# Editing a minibinder against a Roadblock/LAMTOR2 domain protein

The target is a Roadblock/LAMTOR2 domain-containing protein from Lymnaeoidea.

Target sequence: MADDMLRSSLECLLEMLLQRGKVSQAFVATVQGEILAKTSGLHVKEQDVMTIVCCLTSSYQGVTRITLFTIAYQCFKLVQSSTLVGRADNSIFVALQGKQTIIVGFAHPSFPGSCIREIQELSQALSQRGL

Starting binder sequence: QSKWVHFMVNADSSRKRIARIVEKAAREAKKKGKNVFALIESKDPKSERTKEVAAFIRKKAKDVGVNIKVVHLRDPDVDKFFSKAIYENFFDED

The predicted pose of the binder on its target:
């Protein structure tokens, strides 16, 4: 079915992302919170997506707090890029909202710039596929 | 509270669009007593276009009267520029 082919295609892109060694887990969702694909072992829920989307669409530009998987992240936004960066003691995440999707990647705290770059490149690849 | 107002621009965007983004971020930073952190997306951070964009951004921030740090997203040393001290200042709480 078309949905299975889309999921398989996205999972392949996520695996390629992981192989570059800077992002350890990732997922792609719609801006409405539907999980389209995720890396193995990641237990993301629609509420997690909606919490991130809510933060990204808020007018507040200061530091906020988002809890994902029982981990509290302190988060800031990159203005004009629809990008949220969250940091905890042993993990960071980067969330990027595109036209129809949101991409979230998790990485070691020593790779914040690399994580942003990897997620931005995946966003460009999705955009080329109409996502 | 973060000591920075953060933004990202594509170096291939028009100067008018880049100016609008920088000026908005810089005015917000000035009003709040904060600095500006700018991330430049570019295919080549060493190209003349990208260097001109970086200089333009720094000029606009200086004209508003705010400090700015400019980092190139595709620089091989991007994580080094996100130094521990700068990254920790994003999340410092007073």
């Amino acid at each position: 079915m078309a949905d299975d082919m889309l999921r398989s295609s996205l999972e392949c892109l996520l695996e390629m992302l992981l192989q570059r060694g800077k992002v350890s887990q990732a997922f792609v969702a719609t801006v409405q919170g539907e999980i389209l694909a995720k890396t193995s072992g990641l237990h993301v829920k629609e509420q997690d997506v909606m919490t991130i989307v809510c933060c990204l669409t808020s007018s507040y530009q200061g530091v906020t707090r988002i809890t994902l998987f029982t981990i509290a992240y302190q988060c800031f936004k990159l203005v004009q890029s629809s990008t949220l960066v969250g940091r905890a003691d042993n993990s960071i995440f980067v969330a990027l909202q595109g036209k129809q999707t949101i991409i979230v990647g998790f990485a070691h705290p020593s790779f914040p710039g690399s994580c942003i770059r990897e997620i931005q490149e995946l966003s460009q690849a999705l955009s080329q596929r109409g996502l | 509270q973060s000591k920075w107002v953060h933004f990202m621009v594509n170096a291939d965007s028009s100067r008018k669009r880049i100016a609008r983004i920088v000026e908005k971020a810089a005015r917000e930073a000035k009003k709040k007593g904060k600095n500006v952190f700018a991330l430049i997306e570019s295919k080549d951070p060493k190209s003349e276009r990208t260097k001109e964009v970086a200089a333009f951004i720094r000029k606009k921030a200086k004209d508003v009267g705010v400090n700015i740090k400019v980092v190139h997203l595709r620089d091989p040393d991007v994580d080094k520029f996100f130094s521990k001290a700068i990254y920790e200042n994003f999340f410092d709480e007073d």

Every structure and effect described here comes from a computed prediction of the interface, not from measurement.

## Helix 1 and the charged contacts

The K24L variant of the binder gains predicted affinity. K24, in helix 1, only grazes Q80 in a target loop, whereas L24 rests against it. Leucine is less flexible than lysine and has no charge to keep hydrated, so it probably makes a better cover for the glutamine. This design becomes the parent sequence, the basis for further edits and comparisons.

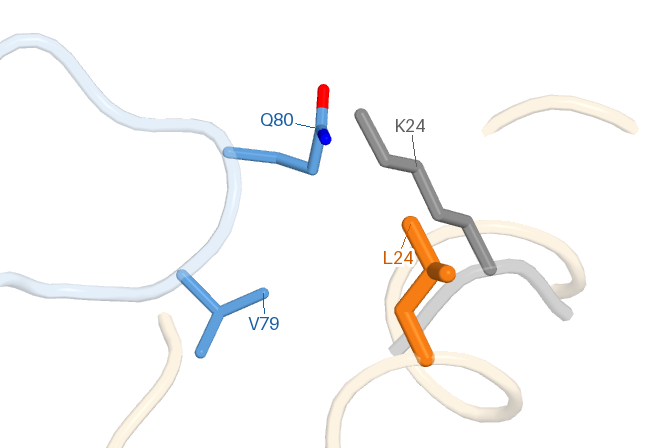
K24L beside target V79 and Q80, with the old side chain in gray, the new one in orange and target residues in blue. Each close-up shows one of several predicted models, with close polar atoms joined by dashes; the text follows the consensus of the predictions, so the two can differ.

Consider M8L/D79E, which is predicted to worsen binding greatly. In the parent sequence, M8 of strand 1 lightly touches target S81, T83, I116 and Q120. D79, in binder helix 3, nestles against target S110 through S114 and hydrogen bonds to the backbone of G113 and S114 and to the S114 side chain. The variant cannot be placed reliably on the target, and this design alone cannot divide the blame between its edits.

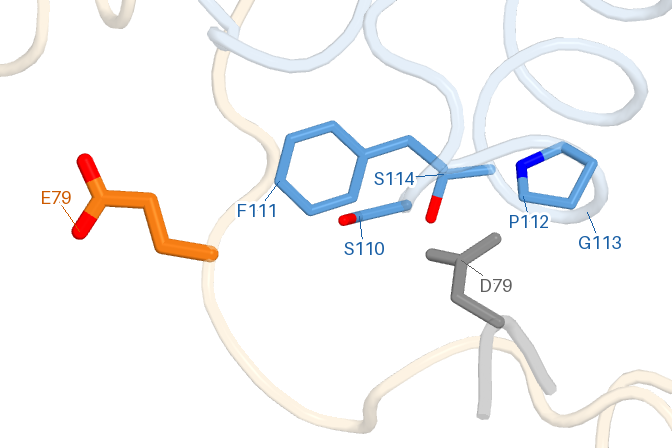
D79E laid onto the earlier design's pose, with target S110 through S114.

With D79A alone, the modelled affinity of the binder for the target falls steeply, and again no dependable complex emerges. Target G113 and S114 lie in the first turn of a helix, where exposed backbone NH groups welcome a negative charge. Alanine cannot accept their hydrogen bonds, and the glutamate of the previous design may reach too far to do so. Aspartate, which stays, seems to supply both the charge and the length.

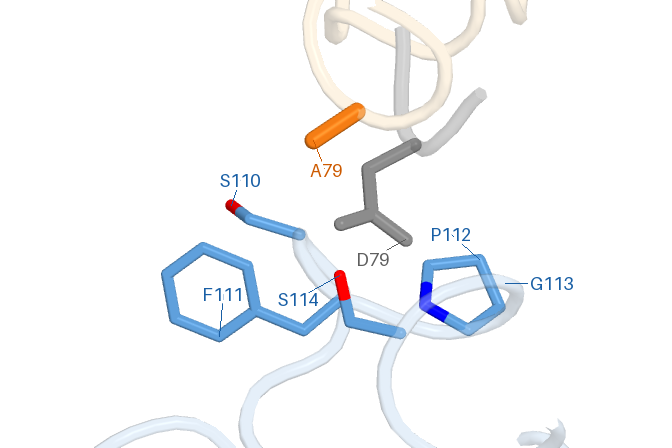
D79A superimposed on the earlier design's pose, beside target S110 through S114.

Applied to the parent sequence, R74M strongly disfavors predicted binding. R74, in a binder loop, forms a salt bridge with E121 on the target helix. Methionine lies against target R117 instead, and this uncharged contact appears to be a poor substitute for the ion pair. Arginine is retained.

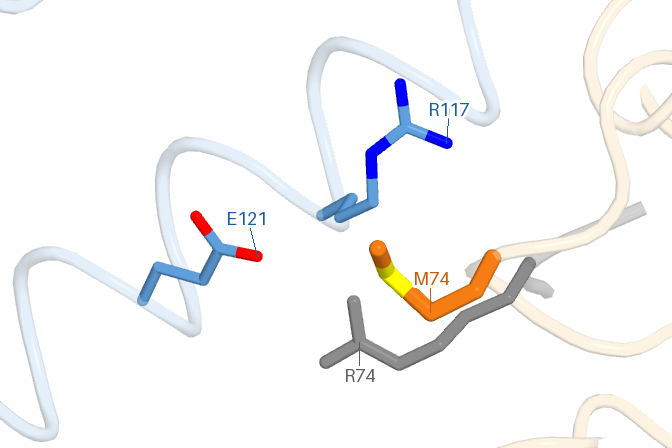
R74M with target R117 and E121.

The S2G/E28L variant gains a great deal of predicted affinity. Binder position 2 makes no lasting target contact as either residue. In helix 1, E28 merely brushes target Q61, while L28 settles against it. Binder R17 also gains a hydrogen bond to the backbone of target Q80, and binder F90 reaches target V63. Trading a charge for leucine echoes K24L, but glycine may contribute too. Both edits join K24L in the parent sequence.

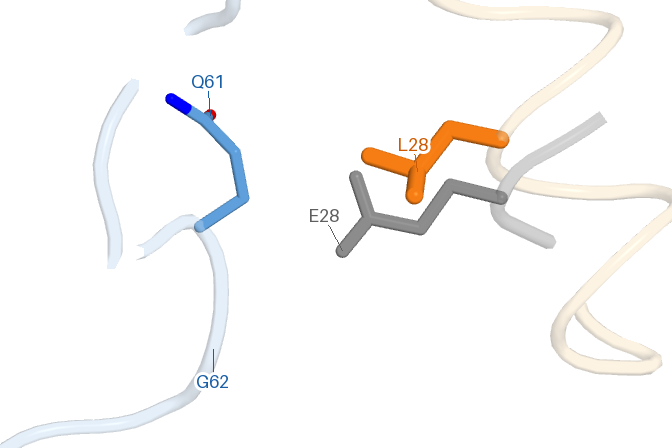
E28L with target Q61 and G62.

## The aromatic side chains and the chain ends

Consider L39F/F91Y, which is expected to weaken binding severely. In binder strand 2, F39 presses on target I116, which leucine hardly reaches. Near the C terminus, Y91 gives up the packing of F91 against target R87 for a glancing contact with D89. Among other shifts, binder M8 loses target I116 and binder L73 loses target G113. The new ring at 39 may crowd its neighbors, though neither edit is tested alone. Both are dropped.

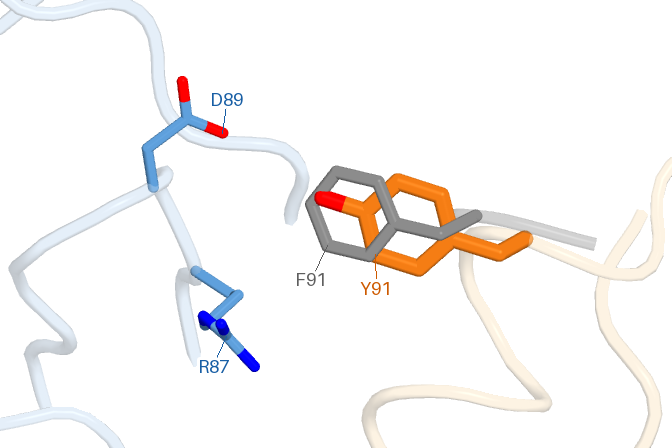
F91Y with target R87 and D89.

With Q1S, the computed affinity stays about where it was. The binder's first residue only skims target V63, whether it is glutamine or serine, so there is probably little to gain or lose by shortening it. The parent sequence is unchanged.

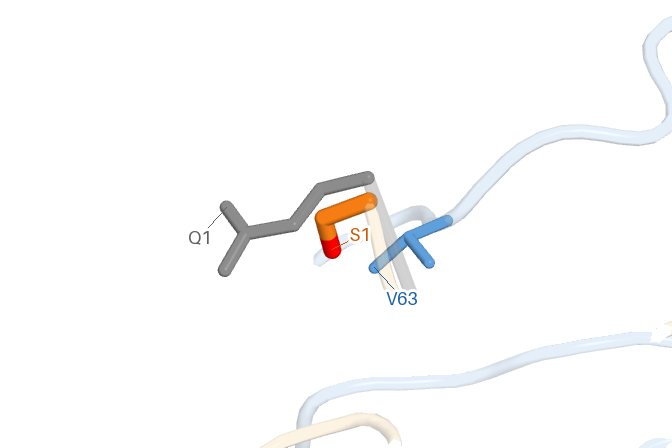
Q1S with target V63.

Applied to the parent sequence, F82Y is roughly neutral for predicted binding. F82, in binder helix 3, contacts target F76, P112 and I116, and tyrosine keeps the last two. The site seems to tolerate both an added hydroxyl and the loss of contact with target F76, but the edit brings no advantage and is not adopted.

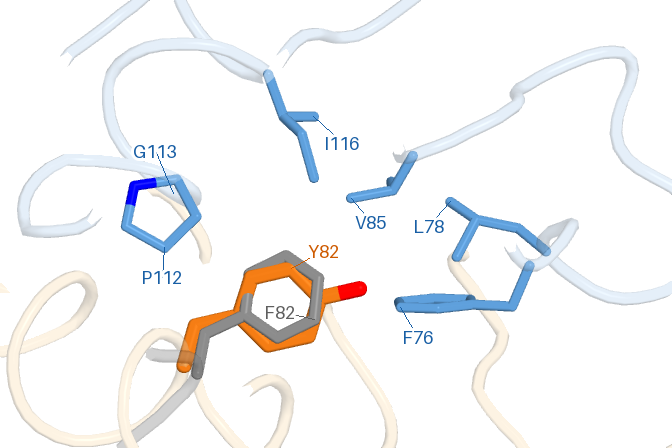
F82Y among target F76, L78, V85, P112, G113 and I116.

The L73A/F90W variant loses much of its predicted affinity. In its binder loop, L73 covers target G113, I116 and R117; alanine keeps only the backbone hydrogen bond to R117. F90, in binder helix 3, lies across target V63, Q74, C75, F76 and R87, whereas tryptophan meets Q74 and D89. One side chain may be too small for its site and the other too large, but their effects cannot be separated. Neither is kept.

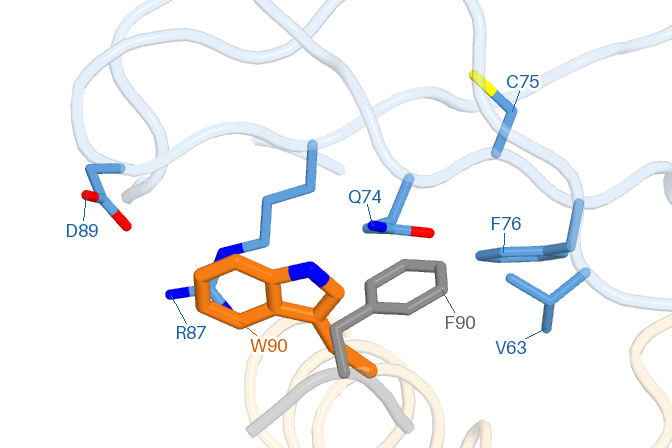
F90W with target V63, Q74, C75, F76, R87 and D89.

Consider L28F/F90I, which worsens modelled binding. Binder F28 has no stable contact to replace that of leucine with target Q61. I90 still touches target Q74 and F76 but misses V63, C75 and R87, suggesting that a branched side chain covers this strand surface less well than a flat ring. Either loss could account for the result, and the parent sequence keeps L28 and F90.

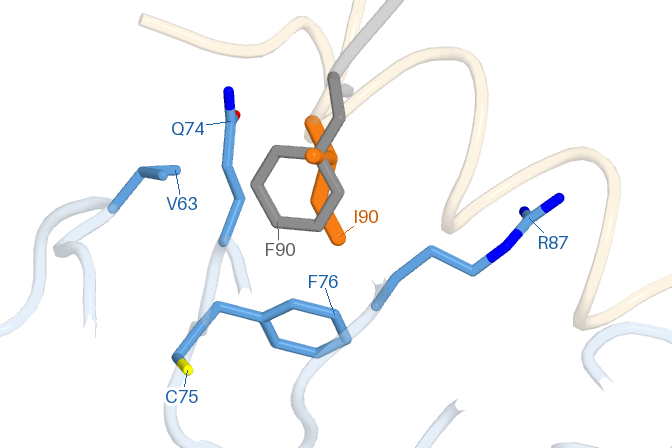
F90I with target V63, Q74, C75, F76 and R87.

## The binder's strands and the loop at L73

With H6L/E41D, predicted affinity holds roughly steady. In binder strand 1, L6 does what histidine does, lying against target F76 and L78 and pairing its backbone with that of V79. In strand 2, D41 turns faint contacts with target Q120 and Q124 into hydrogen bonds. Elsewhere, binder L28 moves from target Q61 to V79, and binder R17 loses its bond to target Q80. Gains and losses may cancel, and the edits are not carried forward.

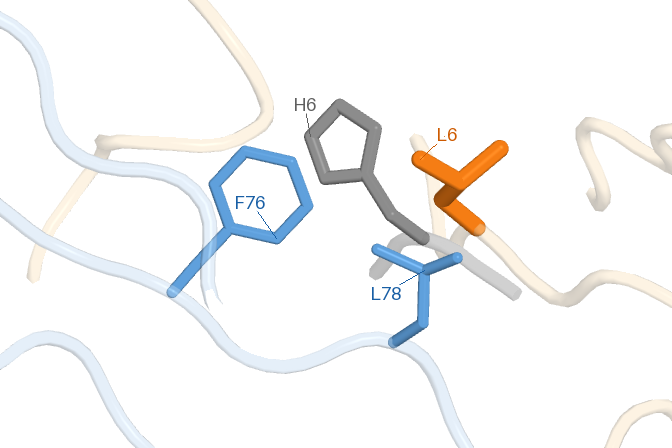
H6L with target F76 and L78.

Applied to the parent sequence, L73H heavily disfavors computed binding. Histidine retains the backbone hydrogen bond and the packing with target R117, but leaves G113 and I116. New hydrogen bonds from binder R20 to target Q80 and from binder E41 to target Q124 do not rescue the design. A flat, polar ring probably fits this nonpolar patch less well than leucine, which remains.

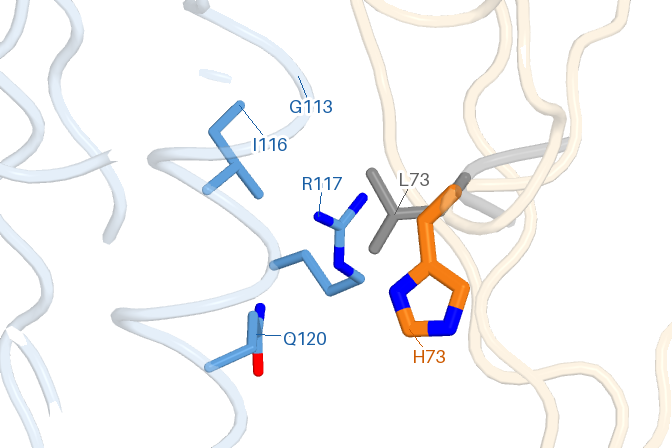
L73H with target G113, I116, R117 and Q120.

The H6I/V78W variant suffers a large predicted loss of affinity. In the parent sequence, H6 pairs with the backbone of target V79, and V78 of helix 3 sits against target G113. The variant has no trustworthy bound arrangement, so its contacts cannot be read. Glycine allows a close approach that may leave no room for tryptophan, but isoleucine could also be at fault, even though leucine is tolerated at position 6. Both edits are discarded.

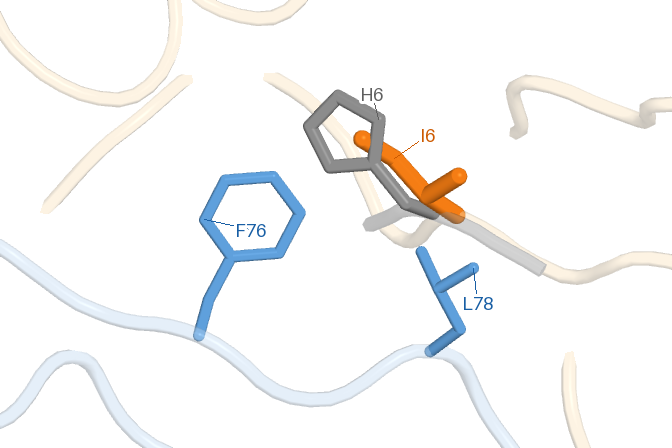
H6I with target F76 and L78.

Consider V5P/F82M, which is predicted to make binding much worse. P5, in binder strand 1, contacts target V79 more closely than valine does, yet binder H6 loses target L78 and binder A25 loses target V79. M82 keeps target P112 and exchanges F76 and I116 for G113. Proline lacks a backbone NH and may distort the strand, although a cost from methionine cannot be excluded. The parent sequence stands.

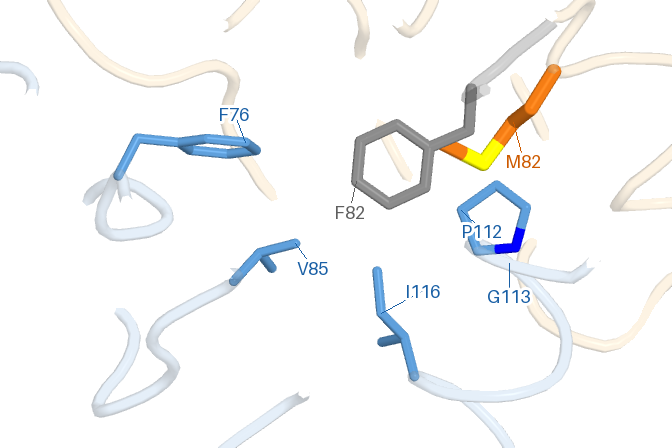
F82M with target F76, V85, P112, G113 and I116.

With V5N, the expected affinity falls sharply. Binder V5 has only a slight contact with target V79, and its disappearance hardly explains so large an effect. However, binder A25 also parts from target V79, and binder M8 from target I116. Valine favors strands far more than asparagine or proline does, so it may serve to hold neighboring residues in position. V5 is kept.

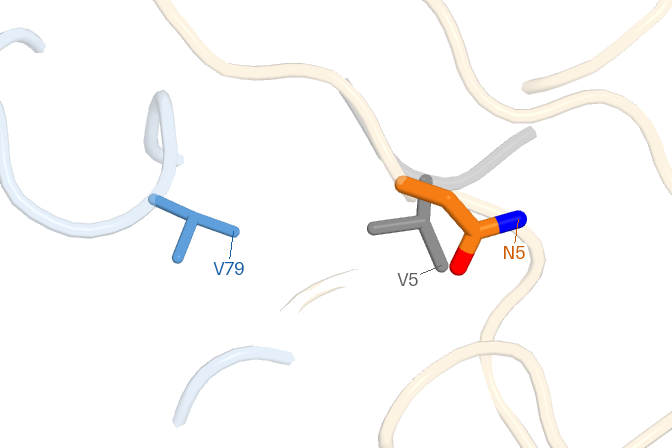
V5N with target V79.

Applied to the parent sequence, M8L/E41P strongly disfavors modelled binding. Binder M8 now lies against target L78, I116 and Q120, with a backbone hydrogen bond to S81, while binder E41 just reaches target Q120 and Q124. The variant's placement is too uncertain to interpret. Proline may disrupt strand 2, or leucine may lack methionine's reach. Both designs containing M8L fare badly, but each carries another suspect edit. This pair is set aside.

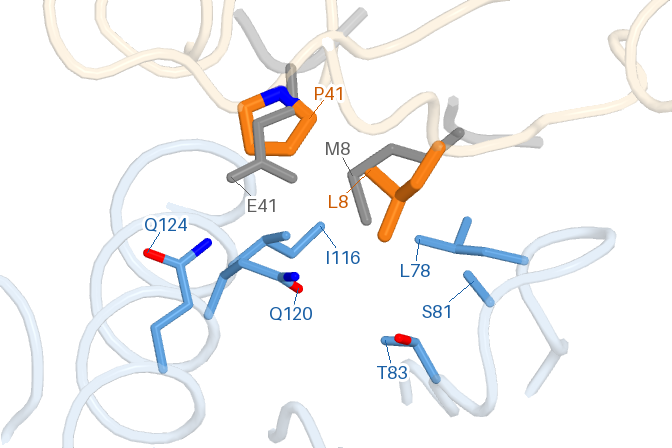
M8L/E41P with target L78, S81, T83, I116, Q120 and Q124.

The L73Y variant loses predicted affinity by a wide margin. Tyrosine keeps target I116 and the backbone hydrogen bond to R117, but no longer lies against G113 or R117. Binder M8 also loses target I116. Alanine, histidine and tyrosine all preserve the backbone bond in designs that fare far worse, which suggests that the shape of the leucine side chain matters. L73 stays.

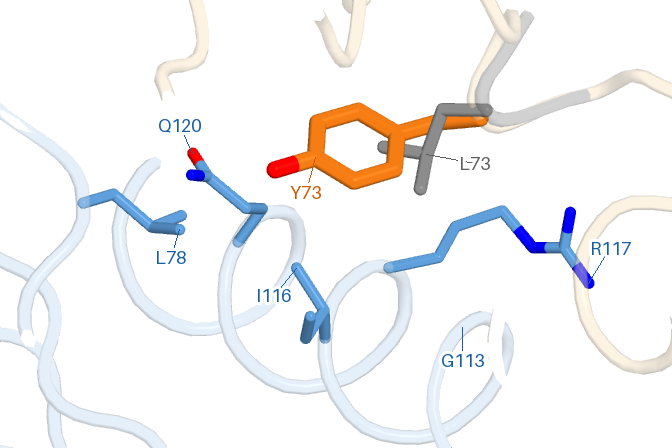
L73Y with target L78, G113, I116, R117 and Q120.

## The contact faces of helices 3 and 1

Consider Q1S/F82L, which improves predicted binding. Binder S1 makes no persistent contact, where glutamine brushes target V63. L82 keeps target P112 but gives up F76 and I116. Because Q1S alone is about neutral in the same parent sequence, F82L is the likelier cause, perhaps in combination with it. The contacts do not explain the gain. Both edits enter the parent sequence.

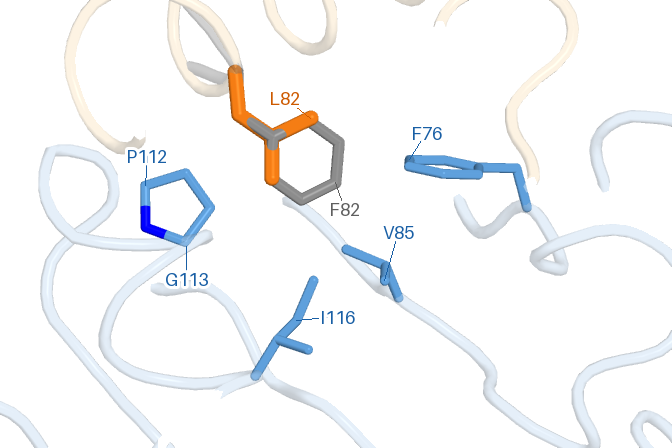
F82L with target F76, V85, P112, G113 and I116.

With A25D, the computed affinity drops far below that of the new parent sequence. A25, in binder helix 1, rests on target V79, while aspartate finds no steady partner. Binder F7 also loses that valine, and binder H6 loses both its backbone bond to it and its contact with target L78. A charge beside this nonpolar residue probably unsettles the adjoining strand pairing. The edit is rejected.

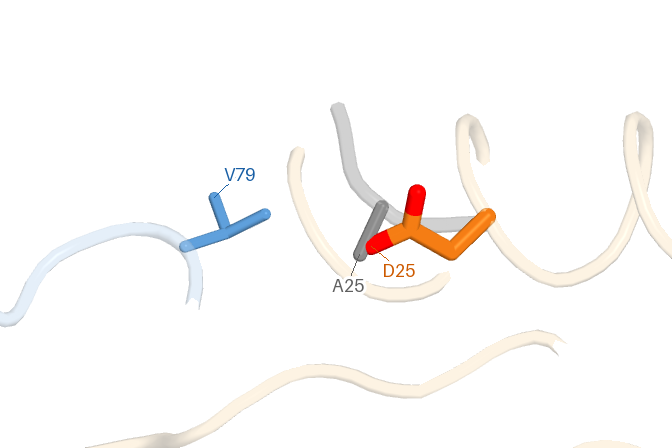
A25D with target V79.

## The whole interface

The best design carries Q1S/S2G/K24L/E28L/F82L. It is predicted to bind far better than the starting binder, and its interface is modelled with confidence.

Final binder sequence: SGKWVHFMVNADSSRKRIARIVELAARLAKKKGKNVFALIESKDPKSERTKEVAAFIRKKAKDVGVNIKVVHLRDPDVDKFLSKAIYENFFDED

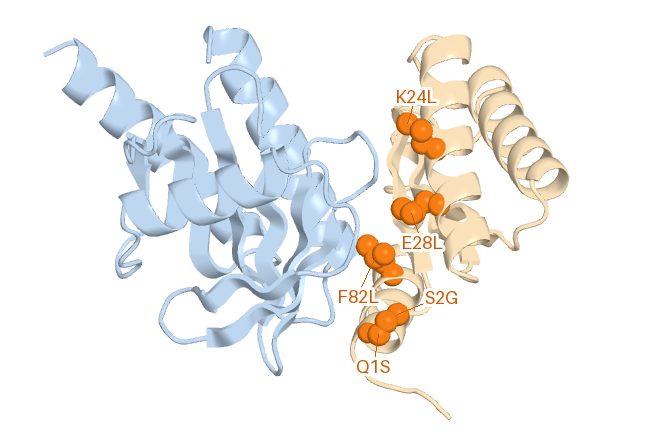
The final complex, with the target in pale blue, the binder in pale orange and side chains that differ from the start as orange spheres.

Along the target helix, the predictions favor a binder with aspartate at 79 to meet the backbone of target G113 and S114, arginine at 74 to pair with target E121, and leucine at 73 to cover target G113, I116 and R117. Single edits support each choice. Binder position 82 need not be aromatic, and leucine against target P112 appears preferable. On the neighboring target strands, the predictions favor keeping binder F90 and F91, although the evidence for these, as for binder M8 and V78, comes only from paired edits.

At the target loop bearing V79 and Q80, the predictions favor backbone pairing through binder position 6, a strand-forming valine at 5, and a nonpolar face on helix 1. That face has leucine at 24, alanine at 25 and probably leucine at 28, which reaches target Q61.

The changes to avoid are a negative charge at binder position 25, rings at 73, and removal of the charges at 74 and 79. Proline in the binder's strands and extra bulk at 39, 78 or 90 are also suspect, though none is tested in isolation.